# Mutating an antibody Fv against a Helicobacter GP-PDE domain-containing protein

The target is a GP-PDE domain-containing protein from Helicobacter.

Target sequence: MLILGHPLIPSPRFIFIKNTDDIHSSTNNDIVYFEAHPKNLELAKYCFENSVNFSVVFLLHKTETDIFFLFNAFKPHYYIFKDIKQAITAQSHATNYLLDSKILFSMDLNDTELWEICAKNQIDGVISKDLILLK

Starting Fv: VH: EVQLQQSGAELVKPGASVKLSCTASGFTITDNYMHWVKQRPEQGLEWIGRIDPEDGNTKYDPKFQGKATITADTSSNSAYLQLSSLTSEDTAVYYCSRSNRLWTLDYWGQGTLVTVSA VL: DIQMTQSPSSLSASLGGKVTITCKASQDIYNNLAWYQHKPGKGPRLLIHYASTLQPGIPSRFSGSGSGRDYSFSISNLEPEDIATYYCLQDYLAYTFGGGTKLEIK

This is the structural model for those sequences.
């Protein structure tokens, strides 16, 4: 299971962006990110077409399966979830459809109960909530 | 100068196992997915599966579940395909390949012929 | 579970001519389609990715087009070195090759 944001483990830098103008500050080792929302599909397309490493964050809102598959057209590096049930459902899709994108659950890395749930459900990884500034 | 060098041809008996190797040069396998593809005589290409060498995660086409095992060794910059319980249906050329950020199989090995014969 | 239907399975053409090969996906693949050349004794060679983008070092007489479920690949000014089997690949959901097209030059 991947672990991002552990103080003893190197991780990529995650950079929040709102539009393509924000990308100019990223490097090859950076991952840009934004909310998994239909308004950002053109931003995801731009990132994919320009070889910009990006991820999308599903907030604690109701999230429809269609939005997940719409973003899959552009091959995000990570799908990051704030809700454990949504992360488990997305992992099931990634397994069933053999997707290369990784499913991450954003959590407090000290929460041993959530850690066990992620491990039991074979979630690809966890990421410290402190790396992802979106609420 | 990206290259994928595969191990030599194998002649094996039904019921045996075989392990094929694919060694990368000009790139580091941990920055990529490593894939295996099968081609039976006079037939098309079939995707077997791939590994992420960074975390060891594997995914397989359902047709190859239980038949194929993909591994990687980051210290030797190599990926491996193990085929178990060999039958005549496993007689094929096996290719390794990589995918990059665009998820494209952009470089391929030369292929390894496996012949399963009594 | 995406199926790829590649046509024709074989074709024969004259030197200097033009051929067109098609692939149809069972669902939209959003241009996540590549074209490969495969010669006996060698690994496949990536010619085109993202439906229409030519790989570096590939001659411009190779081209790709299409969208949605329907994709085309063309070779113009055919040369003897173009004798090969050609495959499409979708990588939107998993990896699925088309059945291949064997090109002969008479």

All structures and binding effects described here are computed predictions, and none has been measured in a laboratory.

## VH Lys59 to Leu and VL Leu93 to Trp

With each chain numbered sequentially, VH Lys59 in CDR-H2 hydrogen-bonds to the backbone of target Ala94 and Leu99 and rests against Leu98. VL Leu93 in CDR-L3 touches target Tyr97.

The variant scores far below the starting baseline and has no reliable pose. Leucine cannot replace lysine's hydrogen bonds, and tryptophan may be too bulky, so either mutation could be responsible.

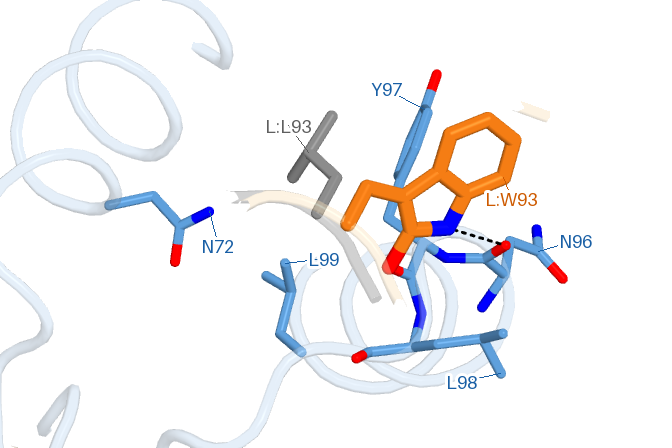
VL Leu93 to Trp near target Tyr97 and Leu99, with the old side chain gray, the new one orange and target residues blue. Throughout, dashed lines are the polar contacts of just the one model drawn; the description keeps to bonds found in a majority of the models.

## VL Tyr50 to Thr and VL Tyr95 to Phe

VL Tyr50 in CDR-L2 lies against target Phe48 and Glu49, while VL Tyr95 in CDR-L3 hydrogen-bonds to target Asp100.

The pair is expected to hurt badly and is dropped. No dependable pose emerges, but threonine probably covers less of the target helix, and phenylalanine lacks the hydroxyl needed to bond with Asp100.

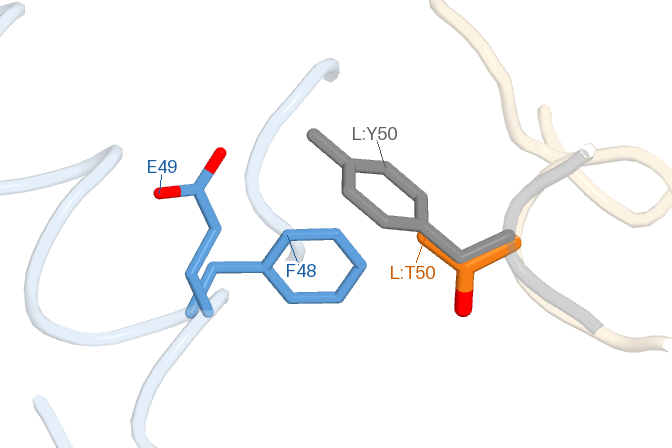
VL Tyr50 to Thr, overlaid on the earlier pose beside target Phe48 and Glu49.

## VH Leu102 to Lys and VL Tyr92 to Pro

VH Leu102 in CDR-H3 grazes target Phe48 and Ser51. VL Tyr92 in CDR-L3 hydrogen-bonds to the backbone of target Phe69, bonds to Asn72 through its own backbone, and covers Asn72 and Ala73.

These mutations are predicted to destabilize the complex severely, leaving its arrangement uncertain. Proline removes the aromatic ring and backbone NH and may bend the loop, while lysine may be poorly suited to the neighborhood of target Phe48.

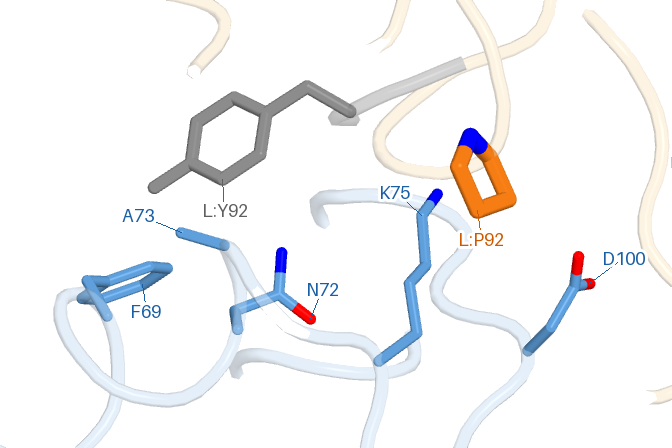
VL Tyr92 to Pro, overlaid on the earlier pose near target Phe69, Asn72 and Ala73.

## VL Tyr92 to Leu and VL Tyr95 to Leu

VL Tyr92 engages the target helix at Phe69, Asn72 and Ala73, and VL Tyr95 bonds to target Asp100.

With two leucines, the variant scores far below the baseline and cannot be placed with confidence. Leucine retains hydrophobic bulk, which suggests that a ring or hydroxyl matters at one or both positions.

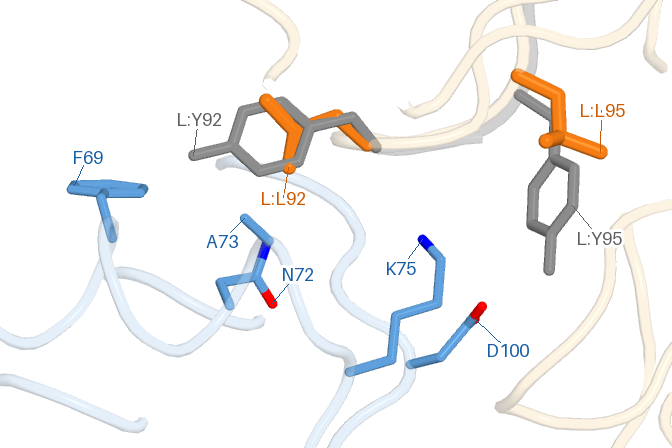
VL Tyr92 to Leu and VL Tyr95 to Leu, with target Phe69, Asn72 and Asp100.

## VH Tyr33 to His and VH Trp103 to Tyr

VH Tyr33 in CDR-H1 leans on target Asp100 and hydrogen-bonds to its backbone. VH Trp103 in CDR-H3 has no consistent target contact.

The pair is expected to help and becomes the baseline. VH His33 still touches Asp100 but loses the hydrogen bond, VH Tyr103 makes no steady contact, and VL Leu93 now reaches target Phe69. Smaller rings may let the loops settle better, though the contacts do not clearly explain the gain.

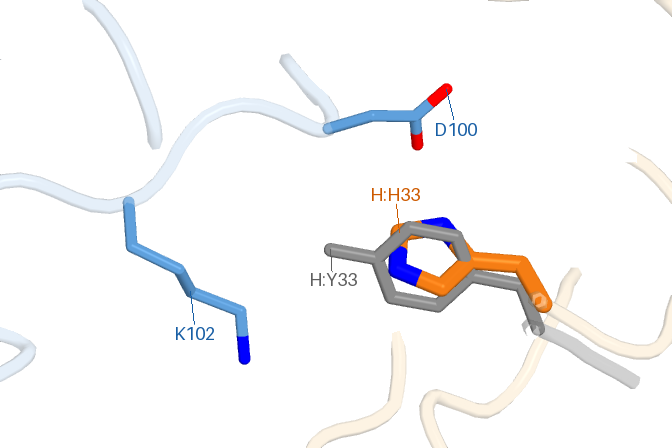
VH Tyr33 to His beside target Asp100 and Lys102.

## VH Asp55 to Trp and VH Lys59 to Met

In CDR-H2, VH Asp55 forms a salt bridge with target Lys102 and touches Leu2. VH Lys59 bonds to the target backbone at Ala94 and Leu99.

This variant is predicted to destabilize the complex greatly, and no convincing pose is found. Both mutations remove a charged group that had a specific partner, a likely cause of the loss.

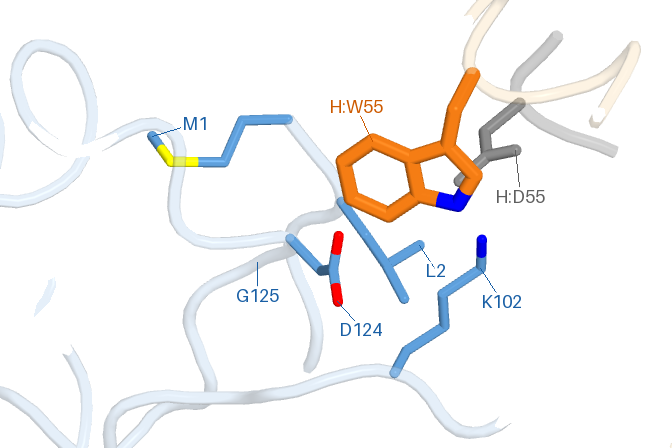
VH Asp55 to Trp near target Leu2, Lys102 and Asp124.

## VH His33 to Asp and VH Arg101 to Val

VH His33 sits against target Asp100. VH Arg101 in CDR-H3 touches and hydrogen-bonds to target Asn53.

The variant scores far below the baseline, without a trustworthy pose. The new aspartate may be repelled by target Asp100, and valine cannot make arginine's hydrogen bond, but the two effects are not separated.

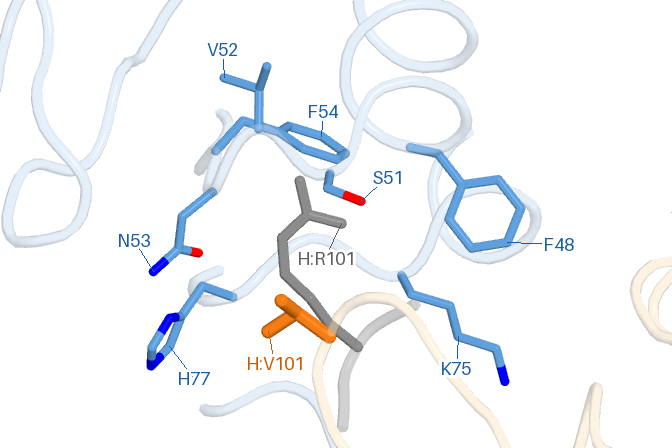
VH Arg101 to Val, overlaid on the earlier pose near target Ser51, Asn53 and His77.

## VH Asp55 to Arg and VL Asp91 to Asn

VH Asp55 pairs with target Lys102, while VL Asp91 in CDR-L3 hydrogen-bonds through its backbone to target Lys75.

The combination is expected to hurt greatly. VL Asn91 keeps the backbone bond, but VH Arg55 loses the salt bridge and only brushes target Leu2, and VH Leu102 loses its packing against target Ser51. Charge reversal beside target Lys102 is the likelier cause.

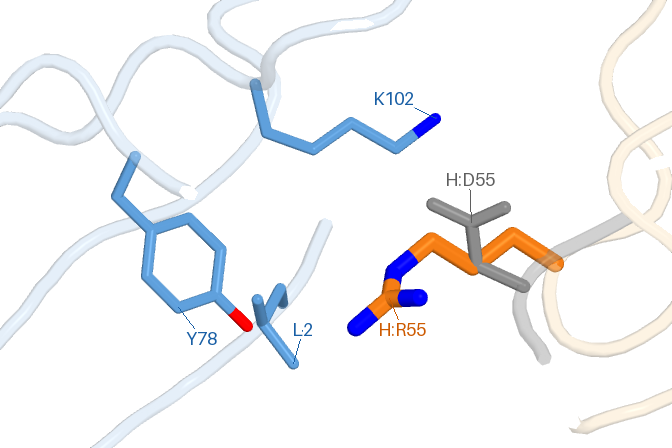
VH Asp55 to Arg with target Leu2, Tyr78 and Lys102.

## VH Asn57 to Ser and VL Asp91 to Asn

VH Asn57 in CDR-H2 makes only glancing contact with target Lys102. VL Asp91 has its backbone bond to target Lys75.

This variant scores above the baseline and replaces it. Both positions keep their contacts. Elsewhere, VH Tyr103 settles against target Lys75 and Asp100, while VH Arg101 and Leu102 lose packing against target Asn53 and Ser51. The gain may therefore come indirectly, through CDR-H3. Since VL Asn91 is tolerated here, VH Arg55 probably caused the previous loss.

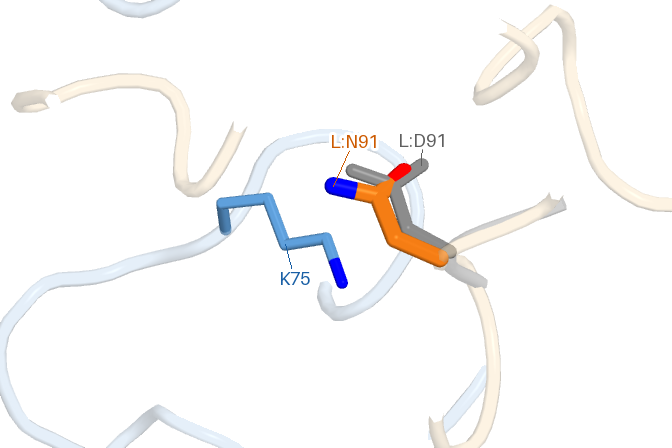
VL Asp91 to Asn beside target Lys75.

## VH Arg101 to Glu and VL Leu93 to Pro

VH Arg101 now just skims target Asn28 and Ser51, and VL Leu93 rests on target Tyr97.

The pair is predicted to destabilize the complex sharply, and the pose is unresolved. Proline may distort CDR-L3, where both neighboring residues make backbone bonds to the target. The charge reversal in VH could also contribute.

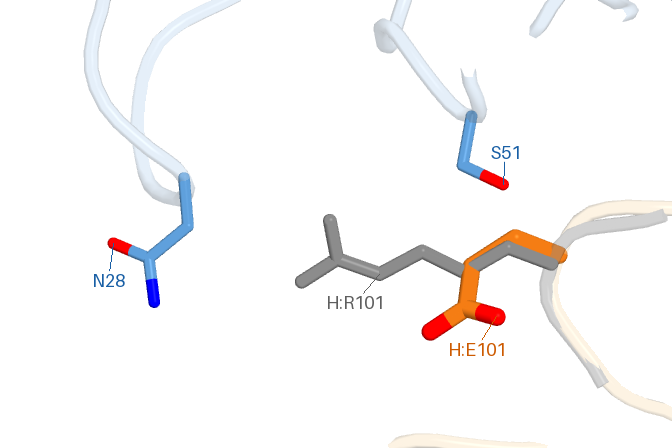
VH Arg101 to Glu, overlaid on the earlier pose near target Asn28 and Ser51.

## VH Glu54 to Arg and VL Tyr95 to Arg

VH Glu54 in CDR-H2 has no lasting target contact. VL Tyr95 touches and hydrogen-bonds to target Asp100.

Together, the arginines are predicted to stabilize the complex, and both join the baseline. VL Arg95 forms a salt bridge with Asp100, and VH Arg54 hydrogen-bonds to target Tyr78. Target Lys102 gains packing from VH Asp52 and a hydrogen bond from VH Ser57. These additions apparently outweigh having the positive charges of VH Arg50 and Arg54 close to that lysine.

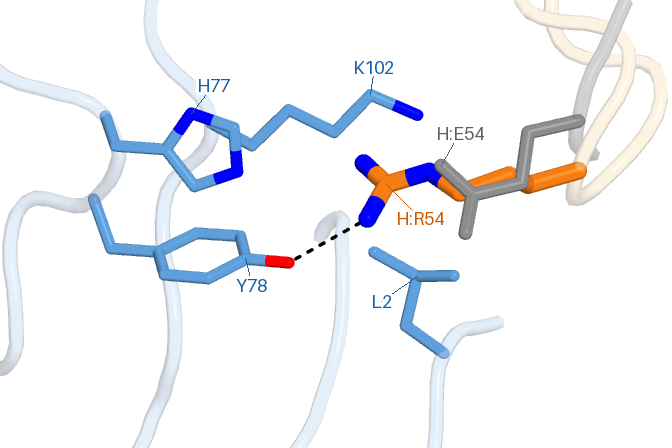
VH Glu54 to Arg near target Tyr78 and Lys102.

## VH Asp52 to Arg and VH Leu102 to Thr

VH Asp52 in CDR-H2 forms a salt bridge with target Lys102, and VH Leu102 contacts target Phe48.

The variant scores far below the baseline. VH Thr102 still touches Phe48, but VH Arg52 presses a positive charge against target Lys102, and VH Arg54 loses its bond to target Tyr78. Turning an attraction into a repulsion is the most plausible explanation.

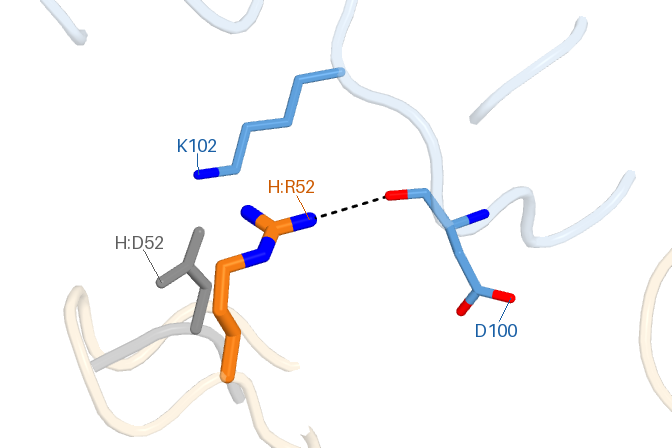
VH Asp52 to Arg with target Asp100 and Lys102.

## VH Tyr103 to Gly and VL Ala94 to Gly

VH Tyr103 lies against target Lys75 and Asp100. VL Ala94 in CDR-L3 touches target Leu98 and shares a backbone-to-backbone hydrogen bond with target Tyr97.

The variant scores about level with the baseline, which is retained. VL Gly94 keeps the backbone bond, while VH Gly103 scarcely reaches Asp100. New contacts, from VH His33 to target Asp100 and from VH Trp47 to target Leu98, may offset the lost packing.

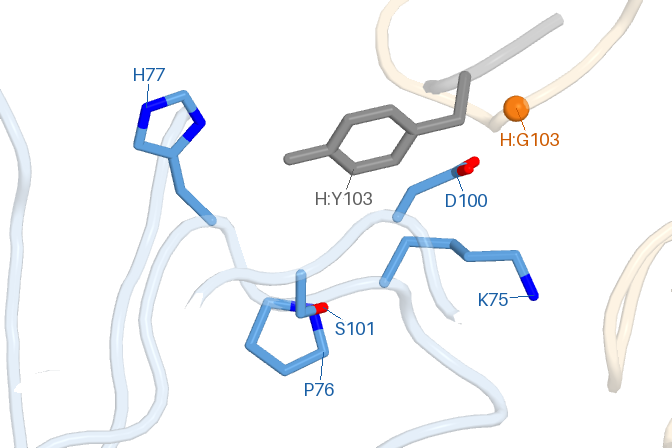
VH Tyr103 to Gly near target Lys75 and Asp100.

## VH Ser57 to Gln and VH Lys59 to Ile

VH Ser57 hydrogen-bonds to target Lys102. VH Lys59 bonds to the backbone of target Ala94 and Leu99 and lies along Leu98.

The mutations are expected to hurt. VH Gln57 preserves the bond to Lys102 and VH Ile59 still touches Leu98, but lysine's hydrogen bonds disappear, as does one from VH Arg101 to target Asn28. Losing the amine at VH 59 is the likely cost, consistent with the leucine and methionine variants.

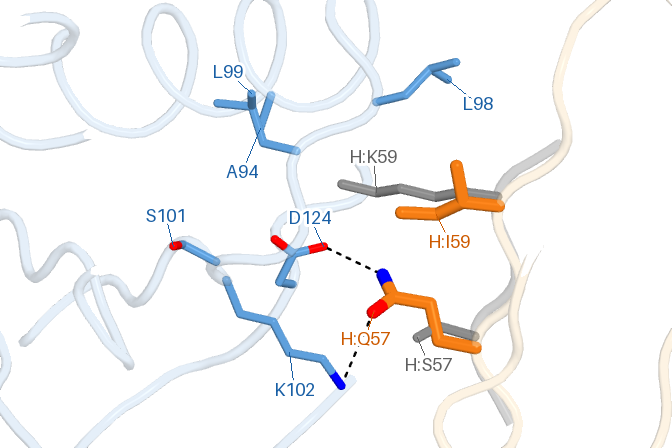
VH Lys59 to Ile and VH Ser57 to Gln, with target Ala94, Leu98, Leu99 and Lys102.

## VH Arg101 to Leu and VL Leu93 to Phe

VH Arg101 contacts target Asn28 and Asn53 and bonds to the Asn28 backbone. VL Leu93 touches target Tyr97.

The pair is expected to make little difference and is not carried forward. VH Leu101 retains only Asn53, whereas VL Phe93 spreads across target Phe69, Tyr97 and Leu99, and VL Ala94 gains a backbone bond to target Leu98. Gains and losses may cancel.

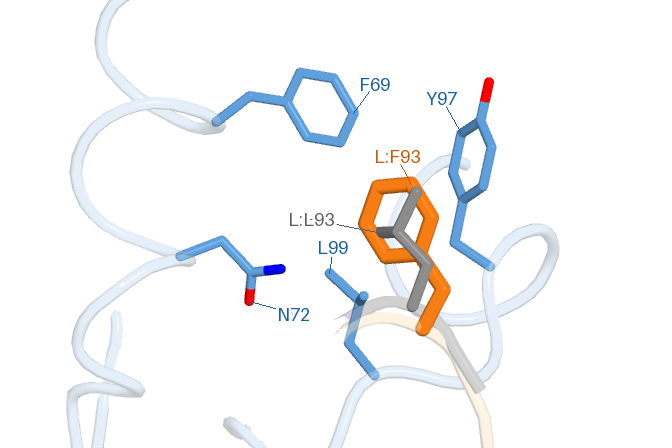
VL Leu93 to Phe among target Phe69, Tyr97 and Leu99.

## VH Tyr103 to Gly and VL Arg95 to Leu

VH Tyr103 covers target Lys75 and Asp100, and VL Arg95 makes its salt bridge with Asp100.

This variant is predicted to destabilize the complex strongly. Neither new residue holds a target contact, and VH Arg54 loses its bond to target Tyr78. Because VH Gly103 is tolerated alongside VL Gly94, the missing salt bridge is probably the main cause.

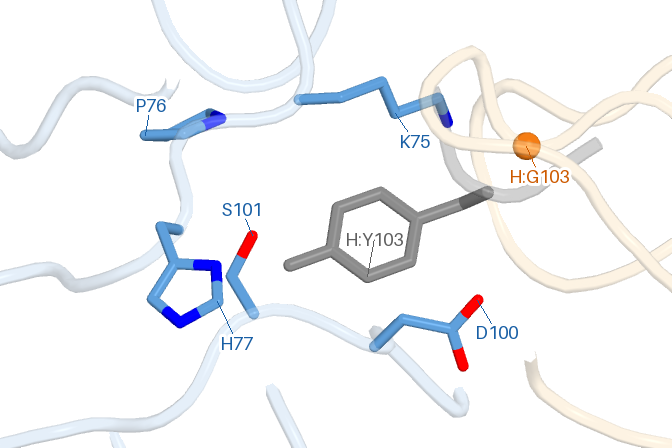
VH Tyr103 to Gly with target Lys75, His77 and Asp100.

## VH Arg54 to Glu and VL Asn91 to Asp

Both mutations restore starting residues. VH Arg54 bonds to target Tyr78 near Lys102, and the VL Asn91 backbone bonds to target Lys75.

The variant scores below the baseline. VL Asp91 adds a salt bridge with Lys75, but VH Glu54 gives up Tyr78 and merely grazes target Leu2, and VH Ser57 loses its bond to target Lys102. The lost hydrogen bonds may matter more than the better charge matching.

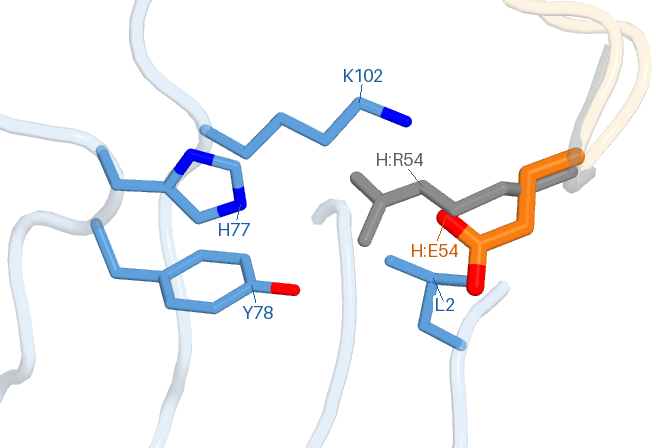
VH Arg54 to Glu near target Leu2, Tyr78 and Lys102.

## The final design and what this target wants

The best design combines VH Tyr33 to His, Glu54 to Arg, Asn57 to Ser and Trp103 to Tyr with VL Asp91 to Asn and Tyr95 to Arg. It scores far above the start, and its interface is predicted with confidence.

Final Fv: VH: EVQLQQSGAELVKPGASVKLSCTASGFTITDNHMHWVKQRPEQGLEWIGRIDPRDGSTKYDPKFQGKATITADTSSNSAYLQLSSLTSEDTAVYYCSRSNRLYTLDYWGQGTLVTVSA VL: DIQMTQSPSSLSASLGGKVTITCKASQDIYNNLAWYQHKPGKGPRLLIHYASTLQPGIPSRFSGSGSGRDYSFSISNLEPEDIATYYCLQNYLARTFGGGTKLEIK

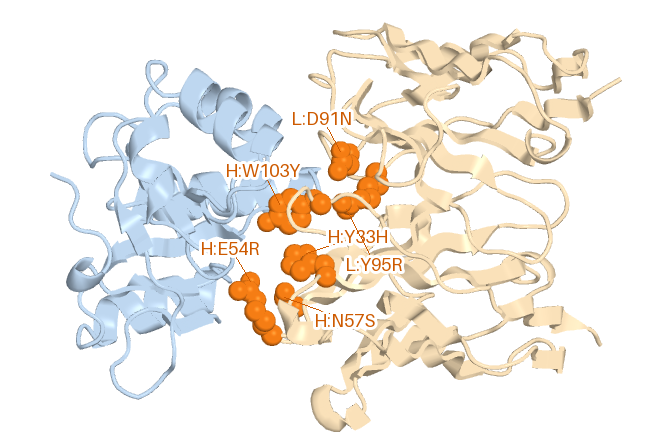
The whole final complex, with the target pale blue, the binder pale orange and side chains that differ from the start as orange spheres.

Because the mutations come in pairs, preferences at single positions are inferences. The predictions favor opposite charges for two nearby target residues: arginine at VL 95 for Asp100, and aspartates at VH 52 and 55 for Lys102. Around these, they favor hydrogen bonds from VH Lys59 to the target backbone, from VH Arg54 to target Tyr78 and from VH Ser57 to target Lys102. Tyrosines at VL 50 and 92 cover the target's helices, while the CDR-L3 backbone bonds to target Asn72, Lys75 and Tyr97.

VH 101 and 103 and VL 93 and 94 appear to tolerate some change. The predictions argue against arginine at VH 52 or 55, an acid at VH 33, nonpolar replacements at VH 59 or VL 95, and proline at VL 92 or 93.